Mutating an antibody against an ArsR family transcriptional regulator

The surface this antibody covers is mostly helical, with a hydrophobic patch rich in leucine and neighbouring loops that present a tyrosine and two aspartates. It belongs to an ArsR family transcriptional regulator from a Candidatus Diapherotrites archaeon.

Target sequence: MKQIPNSLFVEFLGDYPLIRVLDFLIENRIFDYSKKDICKYADVSWNTLEDFWDGLEKNGLVTHTRKVGKANMYKLNTANPMANQLIELDKALMKQAMDKLDEHEKVKIVARSH

Starting antibody variable domains: VH: DVQLQESGPSLVKPSQTLSLTCSVTGDSLSLFGWSWIRKFPGNRLEYMGYVILFGFTLYNPSLKSRISITRDTSKNQYYLDLNSVTTEDTATYYCANNNLDYWGQGTLVTVSA VL: DIVLTQSPATLSVTPGNSVSLSCRASQSVRSSLHWYQQKSHESPRLLIKYASTLESGIPSRFRGRGRGTRFRLSINSVETEDFGMYFCQQRFSNPPTFGGGTKLEIK

All structures and binding changes here come from computation, not from experiment. Numbering runs sequentially along each chain, without an antibody numbering scheme. Antibody residues are marked heavy or light, and all others belong to the target. Each candidate is built on and compared with the template, the best design so far.

Is heavy F32G + heavy I52Y an upgrade over the template? Prediction: no, it's a downgrade. Heavy Phe32 rests against Phe12, Leu13 and Leu89, and heavy Ile52 against Ile19. The candidate cannot be placed reliably on the target. Glycine plausibly removes hydrophobic packing, while tyrosine may crowd its neighbours.

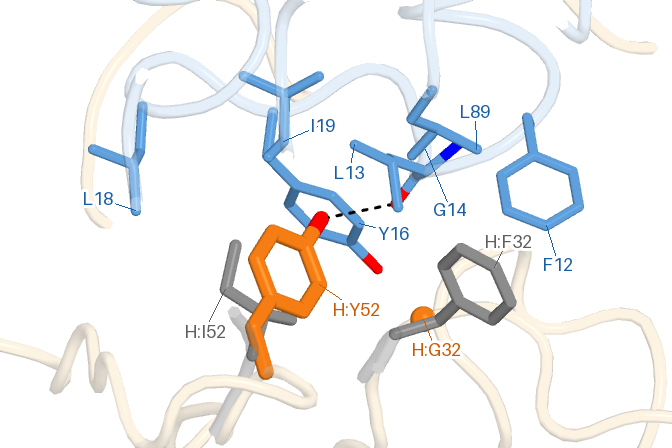
Heavy F32G + heavy I52Y, with old side chains gray, new ones orange, and target residues including Phe12, Leu13 and Ile19 blue. Throughout, dashed lines are the polar contacts of just the one model drawn; some don't hold up in repeat predictions, and the text doesn't count them.

Does heavy L58A + light A51D + light S52W impair binding? Prediction: no, binding is left about intact, and the template stays. Heavy Ala58 loses leucine's contact with Phe52. Light Trp52 now lies against Gln3, which light Asp51 grazes, so losses and gains may cancel.

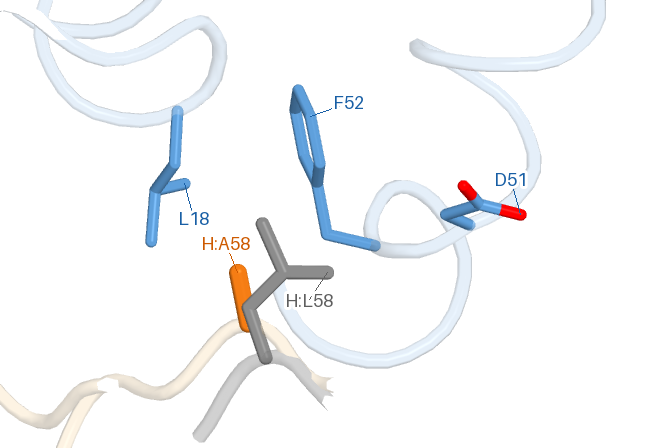
Heavy L58A beside target Leu18, Asp51 and Phe52.

Where does heavy N98Y + light F92M stand relative to the template? Prediction: far behind. Heavy Asn98, in CDR-H3, hydrogen-bonds to the backbone of Phe12 and Leu13, while light Phe92 leans on Asp43. No dependable pose emerges, but tyrosine is probably too long to reproduce the small amide's bonds.

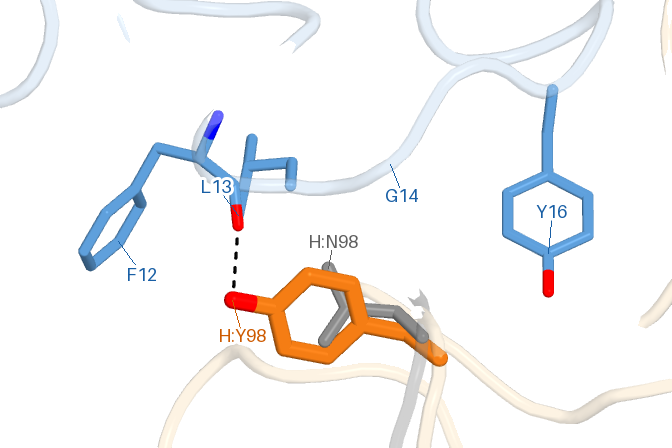
Heavy N98Y with target Phe12, Leu13, Gly14 and Tyr16.

Briefly, what does heavy F54L + heavy F56Y + heavy L58H do to binding? Prediction: it impairs it. The original CDR-H2 side chains cover a largely hydrophobic surface including Phe52, Leu61, Met82 and Leu86. The new contacts are uncertain, though smaller or more polar replacements may cover it less well.

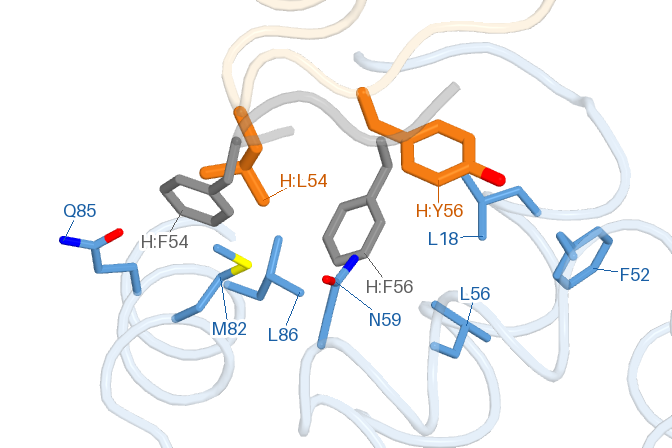
Heavy F54L + heavy F56Y near target Asn59, Met82 and Leu86.

Does heavy L53F + light N94Y do anything to binding? Prediction: yes, it weakens it. Heavy Phe53 keeps Leu86 but trades Leu13 for Leu89, and its neighbours lose some packing. In CDR-L3, light Tyr94 only brushes Pro17 and Thr48, where asparagine hydrogen-bonds to Thr48 and Asp51. Either change could be responsible.

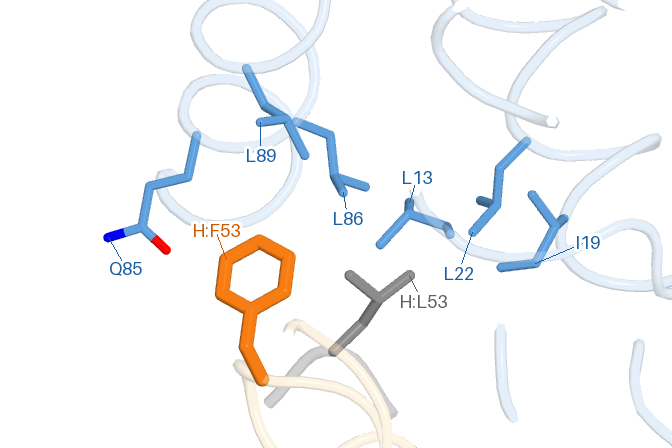
Heavy L53F among target Leu13, Leu86 and Leu89.

Can you say whether light S32Y + light Y50S raises binding? Prediction: it does, and this candidate becomes the template. Light Ser32, in CDR-L1, hydrogen-bonds to Asp15. Tyrosine reaches farther, lying against Asp15, Arg20 and Asp43 and hydrogen-bonding to Asp43. That probably outweighs the Asp15 packing that light Ser50 mostly gives up.

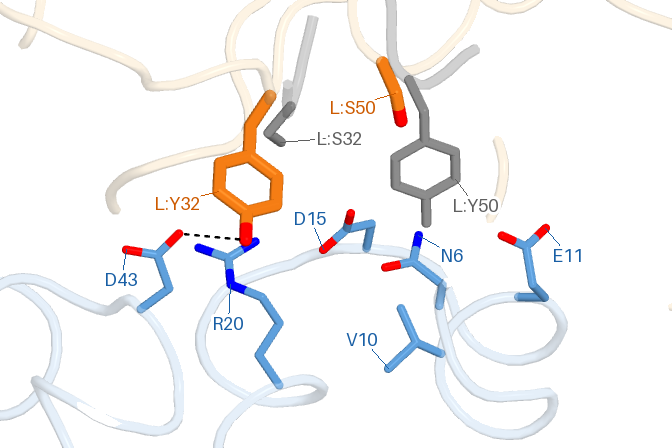
Light S32Y + light Y50S with target Asp15, Arg20 and Asp43.

Is heavy L53W + light R30K an upgrade? Prediction: no, it's a sideways move, and neither mutation is kept. Heavy Trp53 meets Leu13, Leu86 and Leu89, where the template's leucine only skims Leu89, but nearby packing is both gained and lost. Light Lys30 preserves arginine's salt bridge to Asp43.

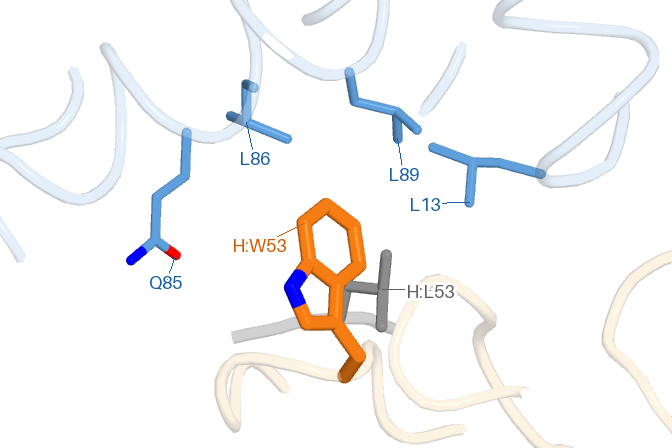
Heavy L53W beside target Leu13, Gln85, Leu86 and Leu89.

Does heavy N98D + light Y32T impair binding? Prediction: yes, severely. Heavy Asp98 loses the hydrogen bond to the Leu13 backbone, consistent with aspartate lacking asparagine's donor group. The shorter light Thr32 still touches Asp15 but no longer reaches Arg20 or Asp43.

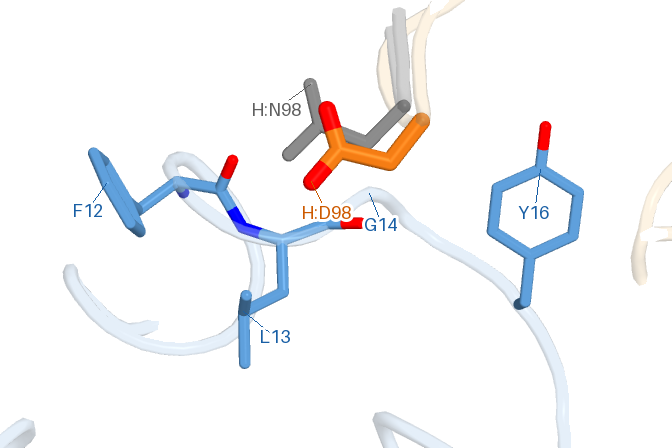
Heavy N98D against target Phe12, Leu13, Gly14 and Tyr16.

Where does heavy Y50P + light S50Y + light P96F stand against the template? Prediction: ahead, so all three carry forward. Heavy Pro50 keeps Tyr16 while releasing Leu18 and Ile19, and heavy Ser35 gains a hydrogen bond to Tyr16. Light Phe96 retains Tyr16 and adds Pro17, and the restored light Tyr50 hydrogen-bonds to Asn6 and Asp15. Both these bonds and a reshaped pocket for Tyr16 may contribute.

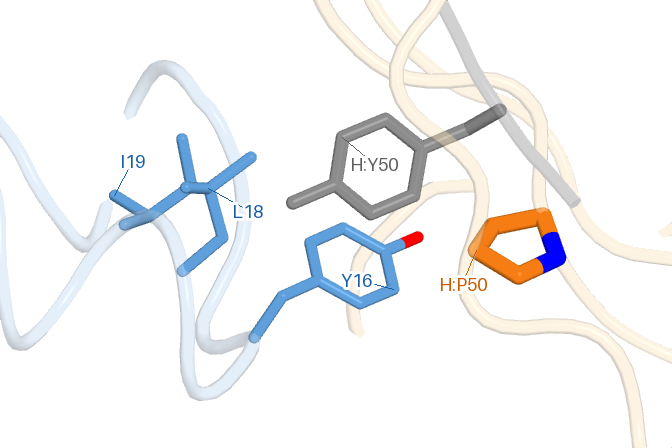
Heavy Y50P with target Tyr16, Leu18 and Ile19.

In brief, how does heavy F56L + light R30D affect binding? Prediction: it impairs it. Heavy Leu56 holds Leu18 and Gly55 but loses the ring's reach to Leu56 and Leu61. Light Asp30 replaces the salt bridge to Asp43 with a nearby like charge, which probably repels it.

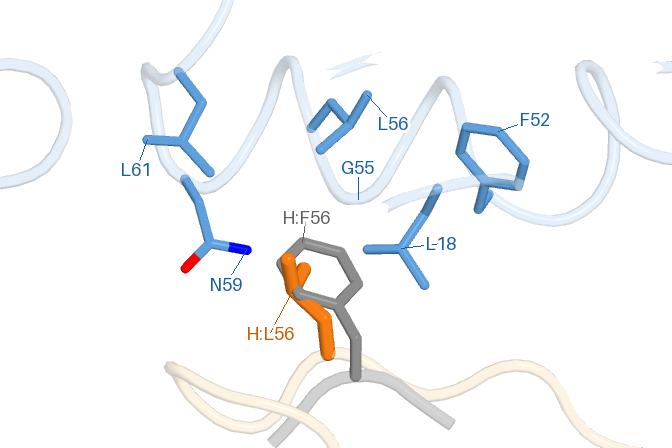
Heavy F56L among target Leu18, Gly55, Leu56 and Leu61.

Does light S31D + light Y32F change binding at all? Prediction: not really, so the template stands. Light Asp31 grazes Lys2, where serine has no lasting contact. Light Phe32 loses the hydrogen bond to Asp43 but still covers Asp15, Arg20 and Asp43, suggesting that the ring matters more than the hydroxyl.

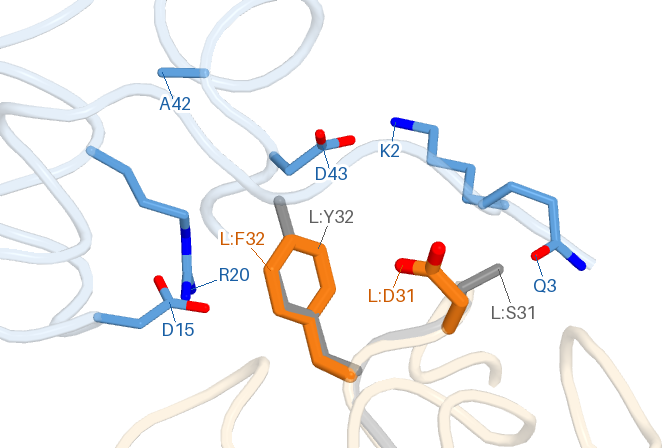
Light S31D + light Y32F near target Lys2, Asp15, Arg20 and Asp43.

Would you say heavy L29I + heavy L58G raises binding? Prediction: it does, making this the new template. Heavy Leu29 brushes Phe12 and heavy Leu58 rests on Tyr16 and Pro17, yet neither replacement holds a steady contact. The benefit may be indirect: heavy Ser30 gains a hydrogen bond to the Phe12 backbone, the heavy Gly33 backbone bonds to Tyr16, and heavy Phe56 reaches Phe52, although some other contacts disappear.

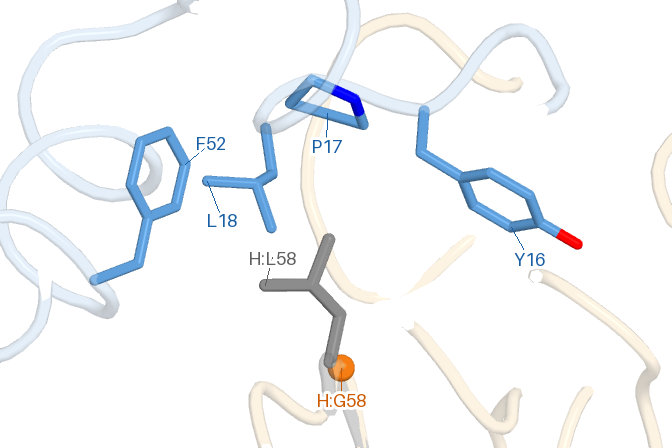
Heavy L58G beside target Tyr16, Pro17, Leu18 and Phe52.

Is heavy N99F + light Y50K an upgrade over the template? Prediction: no, it's a large downgrade. Heavy Phe99 exchanges a hydrogen bond to the Asp15 backbone for packing against Glu11 and Gly14. Light Lys50 keeps the bond to Asn6 but, despite its charge, loses Asp15. Several nearby backbone hydrogen bonds also vanish, suggesting a disturbed polar network.

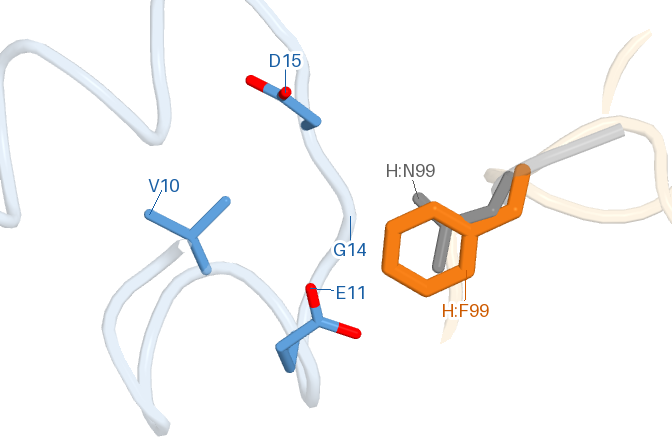
Heavy N99F with target Val10, Glu11, Gly14 and Asp15.

Does heavy F56R + light Y50W impair binding? Prediction: yes, greatly. Heavy Phe56 sits among Leu18, Phe52, Gly55 and Leu56, and light Tyr50 bonds to Asn6 and Asp15. Without a trustworthy pose, we can only infer that arginine brings charge into a hydrophobic site and that tryptophan fits differently from tyrosine.

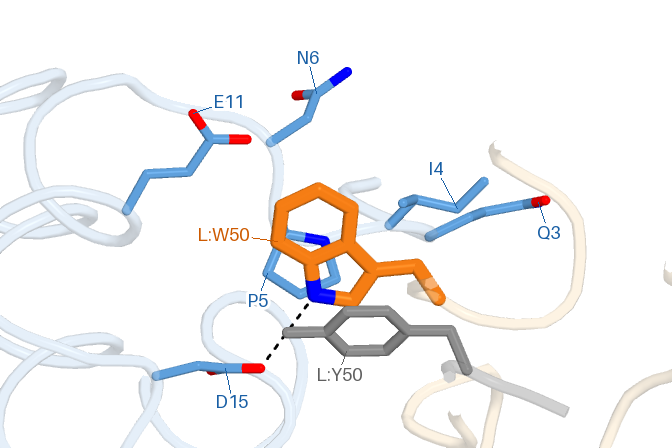
Light Y50W near target Asn6, Glu11 and Asp15.

Where does heavy F32S + heavy F54S + heavy F56P stand? Prediction: far behind the template. The three rings cover Leu13, the Leu61, Met82 and Leu86 cluster, and the site around Leu18 and Phe52, respectively. The candidate's placement is unresolved, but losing so much hydrophobic surface is a likely cause.

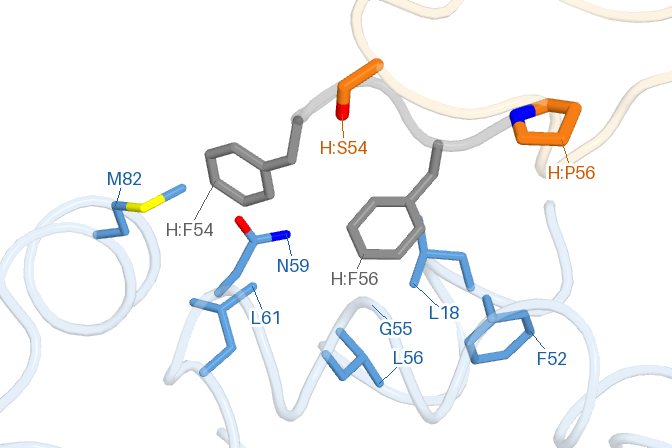
Heavy F54S + heavy F56P, laid onto the template's pose, near target Leu18, Phe52, Leu61 and Met82.

Briefly, what does heavy N98Y + light Y50H mean for binding? Prediction: it impairs it sharply. Heavy Tyr98 touches Leu13, Gly14 and Tyr16 but forfeits the hydrogen bonds to Phe12 and Tyr16. Light His50 keeps its bonds to Asn6 and Asp15 while losing packing on Asp15. Added bulk in CDR-H3 seems a poor substitute for hydrogen bonds.

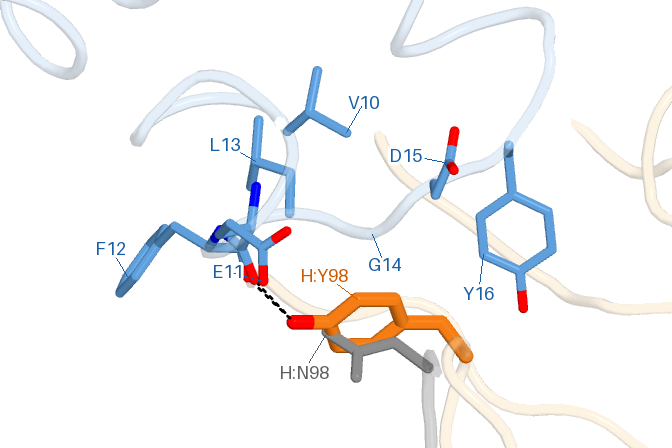
Heavy N98Y along target residues Val10 to Tyr16.

The best design overall is the template produced by heavy L29I + heavy L58G, and it is predicted to bind far better than the start. In all it carries heavy L29I + heavy Y50P + heavy L58G + light S32Y + light P96F, with light Tyr50 back in its original place.

Final sequence: VH: DVQLQESGPSLVKPSQTLSLTCSVTGDSISLFGWSWIRKFPGNRLEYMGPVILFGFTGYNPSLKSRISITRDTSKNQYYLDLNSVTTEDTATYYCANNNLDYWGQGTLVTVSA VL: DIVLTQSPATLSVTPGNSVSLSCRASQSVRSYLHWYQQKSHESPRLLIKYASTLESGIPSRFRGRGRGTRFRLSINSVETEDFGMYFCQQRFSNPFTFGGGTKLEIK

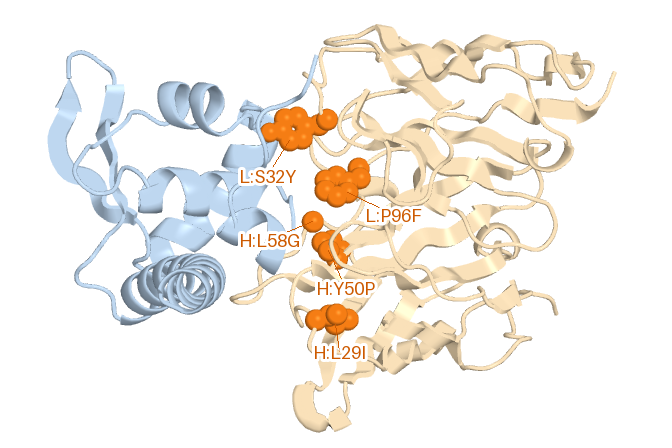
The whole final complex, with the target pale blue, the antibody pale orange, and side chains that differ from the start as orange spheres.

What does this target want from a binder? Because mutations come in groups, individual preferences are inferences. The predictions favor small amides at heavy Asn98 and heavy Asn99, bonding to the target backbone between Phe12 and Asp15. They favor enclosing Tyr16 with heavy Pro50, heavy Ile52 and light Phe96, with hydrogen bonds from heavy Gly33 and heavy Ser35. On the hydrophobic patch they favor the rings of heavy Phe32, heavy Phe54 and heavy Phe56, while heavy position 58 can be small.

Around Asp15 and Asp43, the predictions favor tyrosine or phenylalanine at light position 32, tyrosine at light position 50, and arginine or lysine at light position 30. They disfavor negative charge beside Asp43, aromatic replacements for the CDR-H3 asparagines, aspartate at heavy position 98, and small or charged substitutes for the heavy chain's interface phenylalanines.